Engineer: The target is an SRPBCC domain-containing protein from Nocardiaceae, and the binder is a 73-residue minibinder.

Target sequence: MSNREFTLVRIFDAPRDLVFRAWIEPEQIAEWAGPQGFTTRRDSIVAEPVPGGRYESIMVSDADGTEYRSAGVFREIVEPERLVFTWGDPTGDGGPEHDSVITVTFTDAGNGKTALNFHLLAPGPLSPDDSAAHGWGQSLDRLARTVAKG

Starting binder: SEAQLKALVEVSKMQLEELAKAAMKIVAFEEKIKKKGGKMTEEDKQELENLKRHLKNVAEQLVRFLREFLESQ

The two are predicted to dock like this:
Amino acid sequence: MSNREFTLVRIFDAPRDLVFRAWIEPEQIAEWAGPQGFTTRRDSIVAEPVPGGRYESIMVSDADGTEYRSAGVFREIVEPERLVFTWGDPTGDGGPEHDSVITVTFTDAGNGKTALNFHLLAPGPLSPDDSAAHGWGQSLDRLARTVAKG
Amino acid sequence: SEAQLKALVEVSKMQLEELAKAAMKIVAFEEKIKKKGGKMTEEDKQELENLKRHLKNVAEQLVRFLREFLESQ
């Protein structure tokens, strides 16, 4: 059985604790989560950063208002260096695509900067395109701008 | 600085480990195909393509990291 898997690496102009908190604080998640052209509704964000806690949001297309819900659960939380959670479409068949596992690691890169590694593994048949990698890449680029304010 | 060099080593080690894992998955796949007579199903062809895509992805991210690191000096 083939799996979908990719990695993204970024350097952020902010220390690890600030970059880490941007993933778990709803006010910050609302600023960066979602690819270009989408806005994540602050009032939809659930982030319960403990093992088994809920991790959910709704992003809204800026063009036509279509809503896209994502949900998962936290699996590992080692602040400020490591975050593991599941992520997917809660309205799917509950199949393997629902259970993408995302691992984010945060490394002190010196001079107040952070190197972030994003790894996604999803079970099930693989798509010929990498639309998830593109969308997460855009979201991470938004995160980089959000934490670099100063 | 010492902190920047330690970060380069740490992140590069993580990325090299991912690269090695991706490459070893391809090696293991090729051994599997050889053991079953060298013929690939359509599912096997798709799996190999996905493994190669992942290897390329990891390599590209490492190159990007190294370029960004050098530019931040």

Where do they meet?

Analyst: Mainly on the target's beta strands and nearby loops. Binder helix 1 lies over target T107, A109 and N117, while helix 2 follows the strand from E5 to I11. All structures and binding effects here are model predictions, so experiments might show something different.

Engineer: Call the best design at each step the parent. My colleague thinks H54Y binds more poorly than the starting parent. Is that true?

Analyst: No, it is predicted to bind more strongly. Histidine on helix 2 rests against target E5, whereas tyrosine also reaches F6, so the larger ring probably covers the strand better. Binder V58 gains contact with target T7, though binder M14 leaves target N117. This candidate becomes the parent.

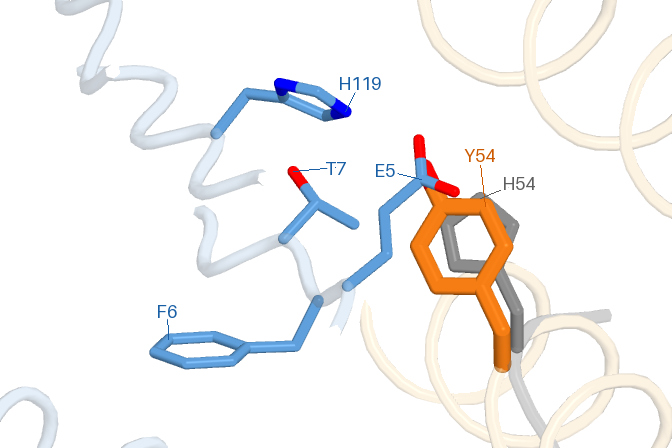
H54Y beside target E5, F6, T7 and H119, with the old side chain gray, the new one orange and target residues blue. Dashes in these pictures mark polar contacts in a single prediction; a bond that most other predictions lack is treated as absent in the text.

Engineer: Summarise the binding consequence of Q4V with R64H.

Analyst: Essentially unaltered predicted binding, so the parent stays. On helix 1, valine settles against target G110, which glutamine only grazes. On helix 2, histidine largely gives up arginine's contact with target R10, but also removes a close pairing of positive charges. These effects may offset each other.

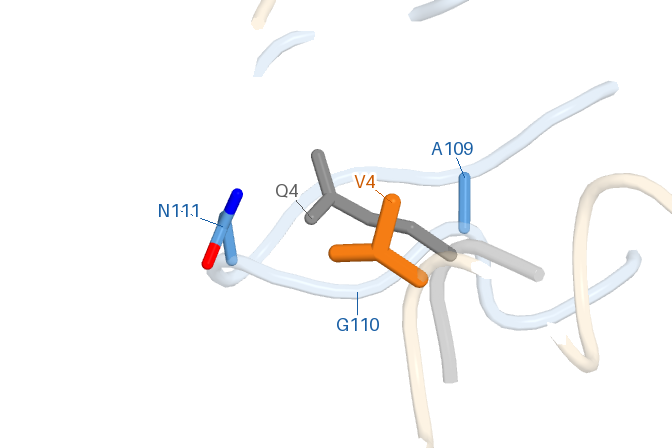
Q4V near target A109, G110 and N111.

Engineer: How do Q4R, E10I and Y54I affect the thermodynamic favorability of binding?

Analyst: It drops sharply in the prediction, and the candidate has no reliable placement on the target. In the parent, binder E10 touches target T107 and binder Y54 covers target E5 and F6. Losing the ring is a plausible cause, but the three replacements cannot be separated.

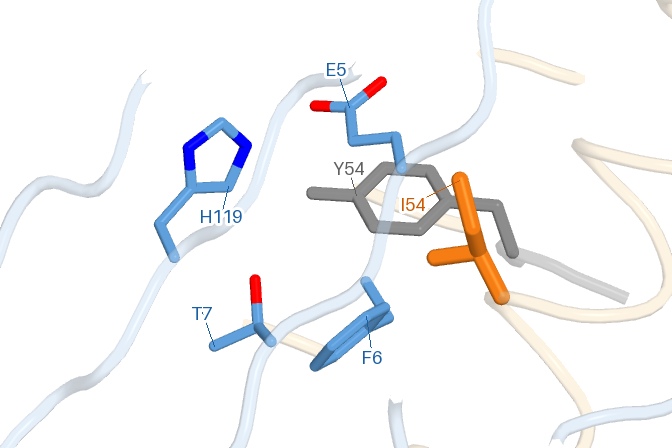
Y54I with target E5, F6, T7 and H119.

Engineer: Do R53I and N57D hurt binding?

Analyst: Yes, they hurt predicted binding badly. Binder N57 lies against target F6 and hydrogen-bonds to the T7 backbone, while aspartate hardly reaches either. Unlike the amide, a carboxylate cannot donate a hydrogen bond, which may explain this. Binder R53 has no stable partner in this parent and isoleucine only brushes target N3, but that replacement could contribute too.

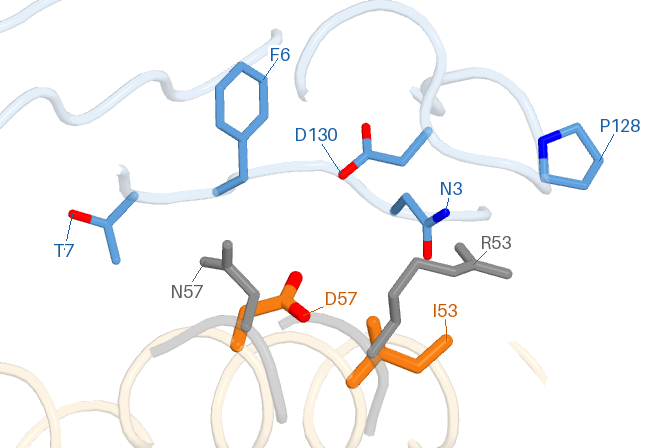
N57D and R53I with target N3, F6, T7, P128 and D130.

Engineer: Is the binder worse than the parent after A3T, Q4A and N50G?

Analyst: No, it is modelled to bind better, and all three carry forward. Near the start of helix 1, threonine meets target D108 and G110, which alanine only skims, while position 4 stays peripheral. Glycine gives up asparagine's hydrogen bond to target S2, yet binder R53 gains a salt bridge to target D130. Either gain might account for the improvement.

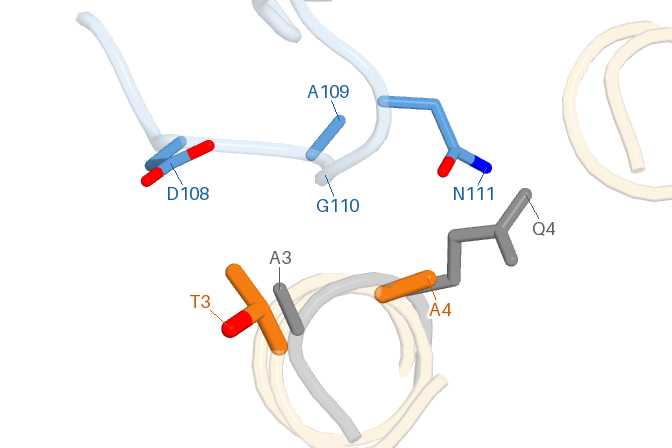
A3T and Q4A near target D108, A109, G110 and N111.

Engineer: Would Q61W tighten or loosen the grip on the target?

Analyst: Loosen it greatly, by the prediction, leaving no dependable bound arrangement. Binder Q61 sits centrally on helix 2, against target T7 and L8, and hydrogen-bonds to the V9 backbone. Tryptophan is probably too bulky there and unable to reproduce the amide's bond.

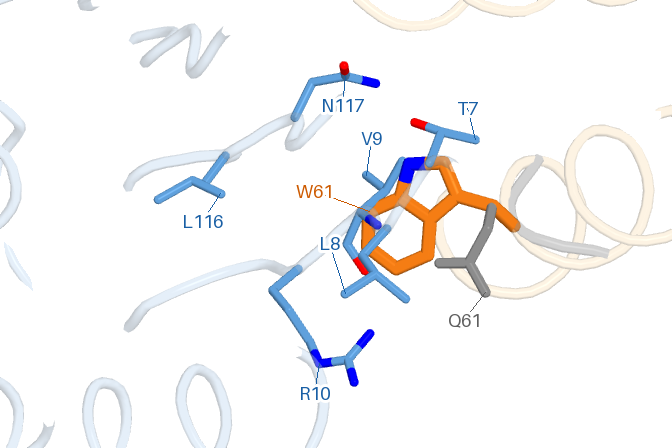
Q61W laid onto the parent's pose, with target T7, L8, V9 and R10.

Engineer: My colleague expects R53M with Y54K to bind more poorly than the parent. Your opinion?

Analyst: The prediction agrees, by a wide margin. Methionine still touches target P128 but loses arginine's hydrogen bond to that backbone and its salt bridge to D130. Lysine pairs with target E5 but gives up tyrosine's contact with F6 and hydrogen bond to H119. The new charge pair apparently cannot repay those losses.

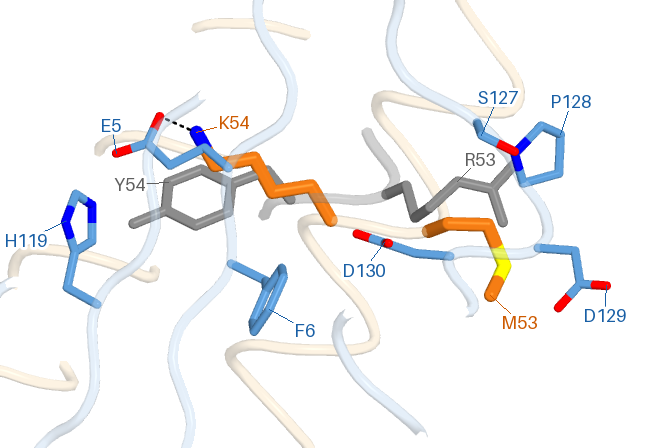
Y54K and R53M with target E5, F6, H119, P128 and D130.

Engineer: Sum up what Q61S, F65Y and E68N do to binding.

Analyst: Greatly reduced predicted binding, with no trustworthy complex to inspect. In the parent, binder Q61 and E68 hydrogen-bond to the target backbone at V9 and I11 respectively, and binder F65 covers both side chains. Serine and asparagine may fall short, while tyrosine brings a hydroxyl to a nonpolar patch. Their individual shares are unknown.

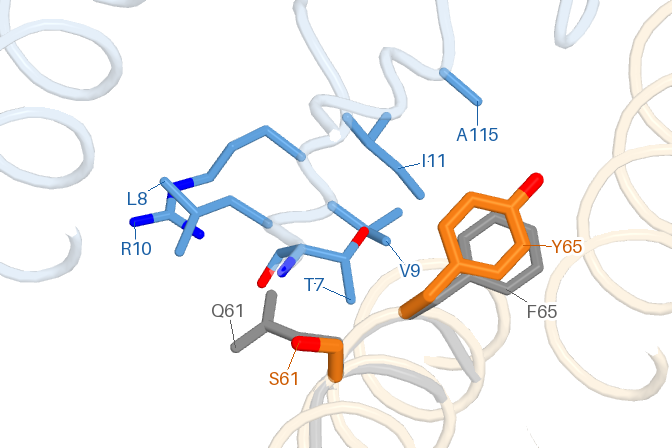
Q61S and F65Y laid onto the parent's pose, with target T7 through I11 and A115.

Engineer: How is the favorability of binding affected by R67K?

Analyst: It is essentially unaffected in the model, and the parent stays. Neither side chain at this helix 2 position holds a target residue. Binder R53 loses its hydrogen bond to the target P128 backbone, at no evident cost.

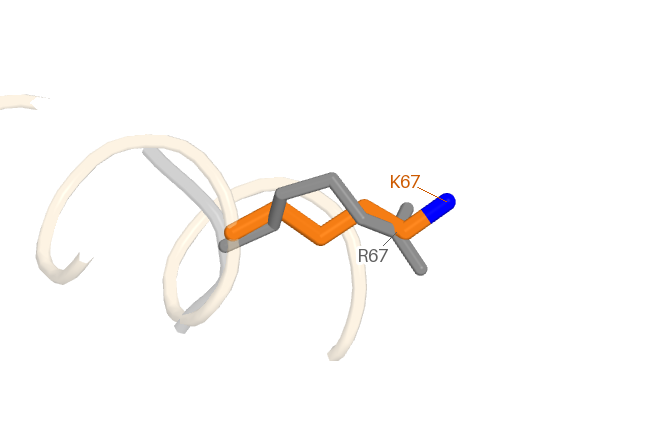
R67K, with no target residue close enough to be drawn.

Engineer: Does combining V11H, F65W and E68L hurt binding?

Analyst: Yes, computed binding weakens. Histidine trades valine's contact with target T107 for V9, A115 and N117, and tryptophan adds A115 to V9 and I11. Leucine touches target R10 and I11 but cannot make glutamate's backbone hydrogen bond. Binder Q15 and V58 also lose contact with target V9 and T7 respectively, so the added bulk may disturb the fit.

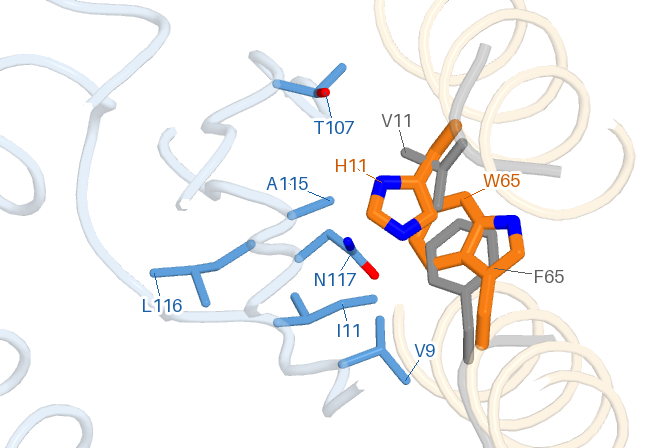
V11H and F65W among target V9, I11, T107, A115 and N117.

Engineer: Is a candidate with V11Q, N57T and Q73S a worse binder than the parent?

Analyst: Yes, far worse by prediction, and its position on the target is uncertain. Glutamine puts a polar group where valine meets target T107, and threonine may miss the T7 backbone that asparagine bonds to. Binder Q73, at the chain's end, has no lasting contact, so the other two replacements are likelier causes.

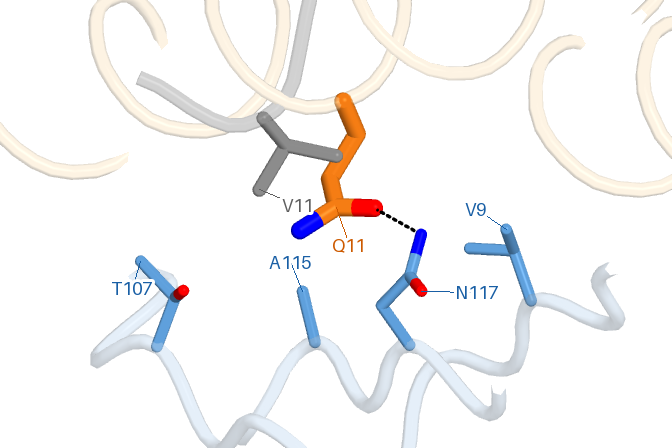
V11Q with target V9, T107, A115 and N117.

Engineer: Would E18K with E47D tighten or loosen the grip?

Analyst: Tighten it, the model predicts, and this becomes the parent. On helix 1, glutamate sits near the similarly negative target E5. Lysine removes that repulsion, hydrogen-bonds to target N117 and leans on H119. On helix 2, aspartate exchanges contact with target M1 for a hydrogen bond to S2. Binder Q15, Y54 and Q61 gain hydrogen bonds to target T7, E5 and R10 respectively, although the tyrosine loses its bond to H119. Both replacements may contribute.

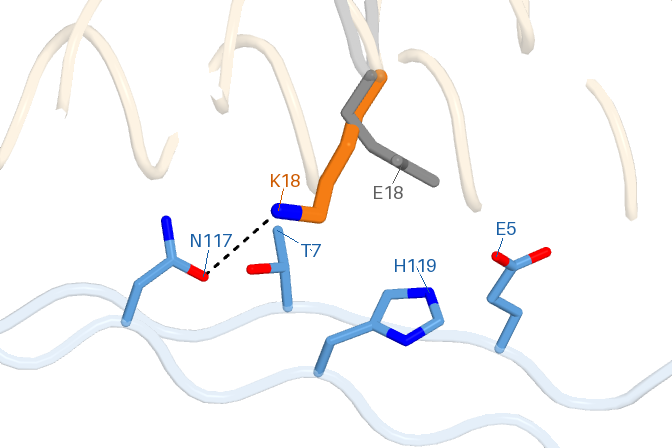
E18K beside target E5, T7, N117 and H119.

Engineer: Is my colleague justified in thinking Q15N binds more poorly?

Analyst: No, predicted binding is comparable, and the parent stays. The shorter amide on helix 1 keeps the hydrogen bond to target N117 but no longer reaches T7 or V9. Binder K18 switches its bond from target N117 to T7, which may compensate.

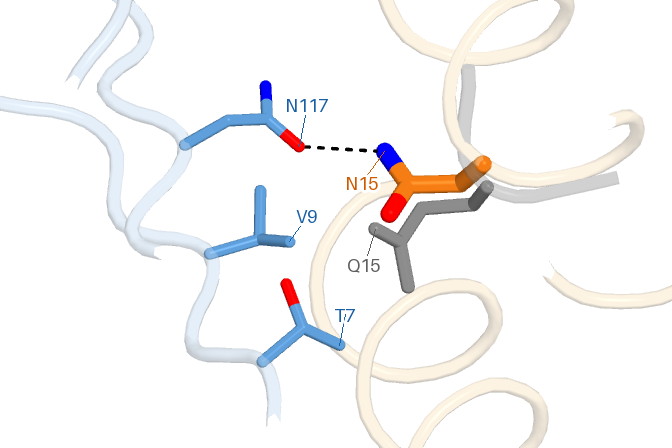
Q15N with target T7, V9 and N117.

Engineer: What is the binding consequence of A23G, T41S and G50N, in brief?

Analyst: Little change in expected binding, so none is kept. Binder positions 23, on helix 1, and 41, in the loop, have no consistent target partner before or after. Asparagine at 50, like glycine, only skirts the target's loops.

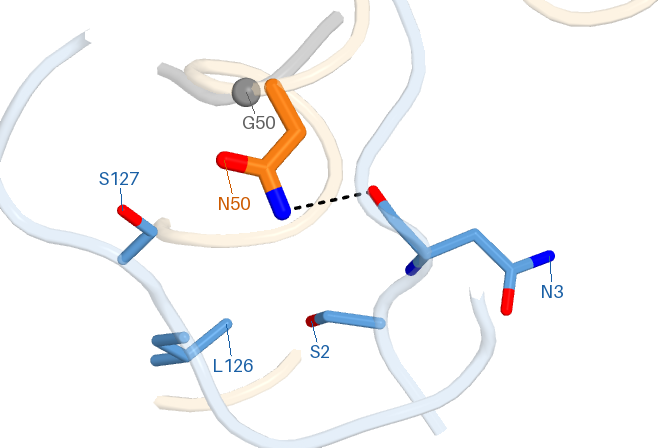
G50N near target S2, N3, L126 and S127.

Engineer: What happens to the favorability of binding with M14H, Q15D and D47P?

Analyst: It goes down in the model. Binder position 14 stays marginal. Aspartate at 15 holds target N117 but loses T7 and V9, and proline forfeits the hydrogen bond to target S2. Since Q15N tolerates similar losses, the added charge or the proline seems a likelier cause than shortening alone.

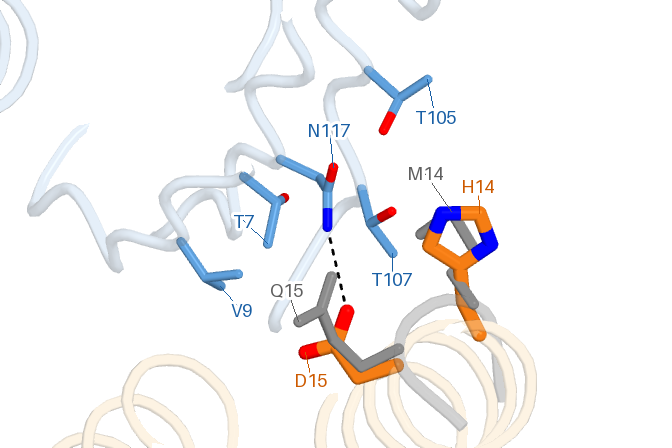
Q15D and M14H with target T7, V9, T105, T107 and N117.

Engineer: Does G50N alone hurt binding?

Analyst: No, predicted binding is essentially unchanged, and glycine stays. Asparagine rests against target L126, which glycine scarcely reaches, without evident benefit. This suggests that N50G contributes little to the earlier gain, although the parent is now different.

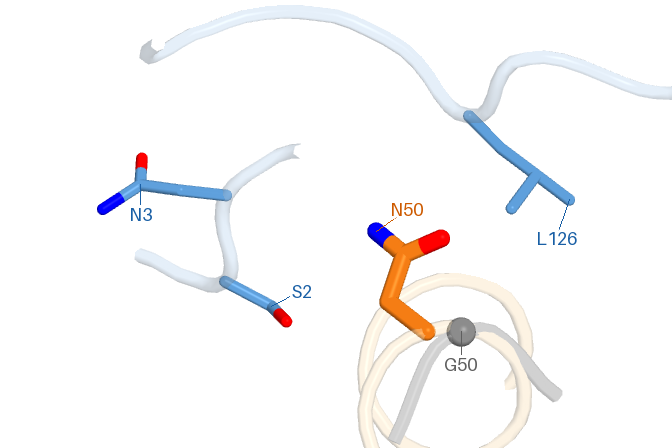
G50N beside target S2, N3 and L126.

Engineer: Is the binder worse than the parent after Y54K alone?

Analyst: Yes, it is predicted to bind far worse. Lysine makes a salt bridge to target E5 and a hydrogen bond to the N3 backbone, but loses tyrosine's contact with F6. Binder Q15 and V58 lose interactions with target T7, and binder K18 leaves target H119. The ring seems to seat both helices in a way that charge pairing cannot.

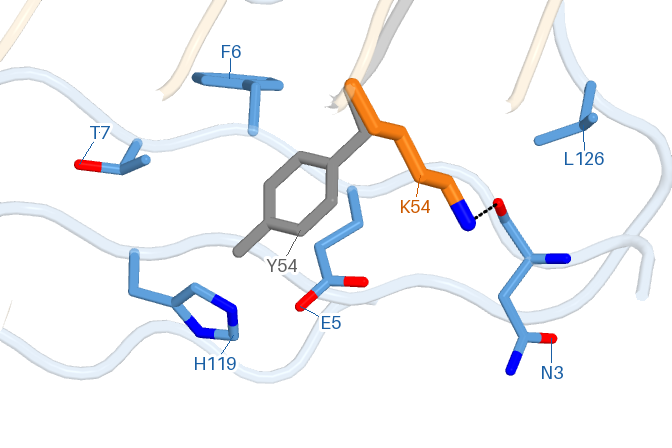
Y54K with target N3, E5, F6, T7 and H119.

Engineer: Would R53P, V58L and F69I tighten or loosen the grip?

Analyst: Loosen it, according to the prediction. Proline removes the salt bridge to target D130 and may distort helix 2, where R64 also loses its bridge to target D141. Leucine keeps valine's contact with target T7, and isoleucine meets I11 more fully than phenylalanine does. Proline is the likeliest cause, though it is not isolated.

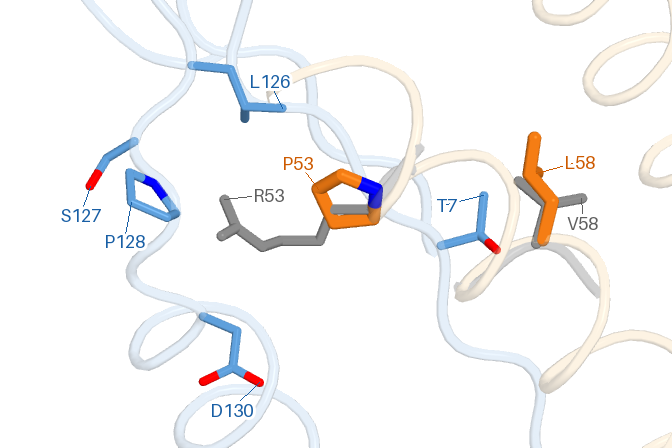
R53P and V58L with target T7, L126, P128 and D130.

Engineer: My colleague suspects that G50N, R64P and E68D together bind more poorly. Is that so?

Analyst: Yes, much more poorly in the model. Proline abandons target R10 and D141 and probably disrupts helix 2. Aspartate, shorter than glutamate, loses the hydrogen bond to the target I11 backbone. G50N is neutral alone, which points to those two, and new helix 1 contacts do not make up the loss.

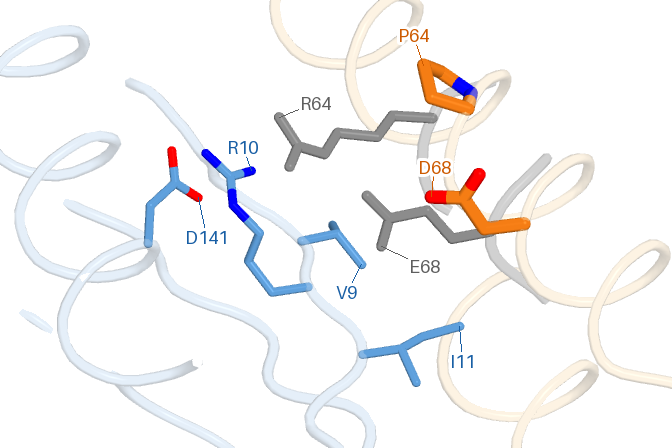
R64P and E68D with target V9, R10, I11 and D141.

Engineer: Which design is best overall?

Analyst: The one carrying A3T, Q4A, E18K, D47 in place of E47, N50G and H54Y. It is predicted to bind far better than the start, with a confidently modelled interface.

Final binder: SETALKALVEVSKMQLEKLAKAAMKIVAFEEKIKKKGGKMTEEDKQDLEGLKRYLKNVAEQLVRFLREFLESQ

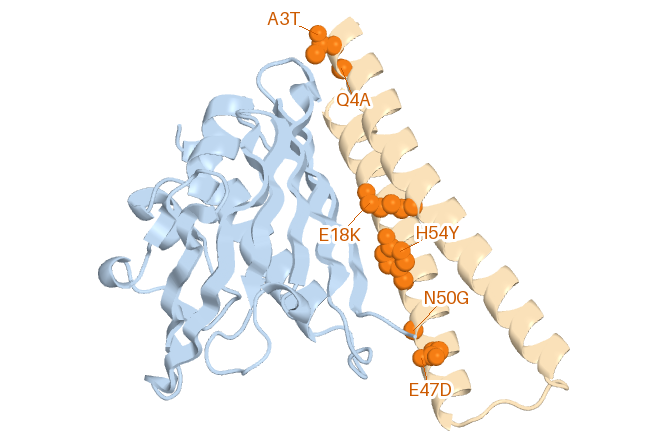
The final complex, with the target pale blue, the binder pale orange and side chains that differ from the start as orange spheres.

Engineer: What does this target want from a binder?

Analyst: The predictions favor a helix whose side chains hydrogen-bond to the target's strand backbone: binder N57, Q61 and E68 reach target T7, V9 and I11 respectively. Alongside, they favor tyrosine at binder 54 over target E5 and F6, and nonpolar side chains at binder 58 and 65 over target T7, V9 and I11. Single replacements support Y54 and Q61, while the case for the others rests on contacts and combined changes.

On helix 1, the favored design has threonine at 3, compact nonpolar residues at 7 and 11, an amide at 15 for target N117, and lysine at 18 instead of an acid near target E5. Binder D47 and R53 add polar links to target S2 and D130, while binder positions 23, 41, 50 and 67 tolerate the replacements tried.

The predictions argue against lysine at binder 54 and great bulk at 61. Less directly, they argue against prolines in helix 2 and against shortening or changing the chemistry of the side chains that bond to the target's backbone, even when new contacts appear elsewhere.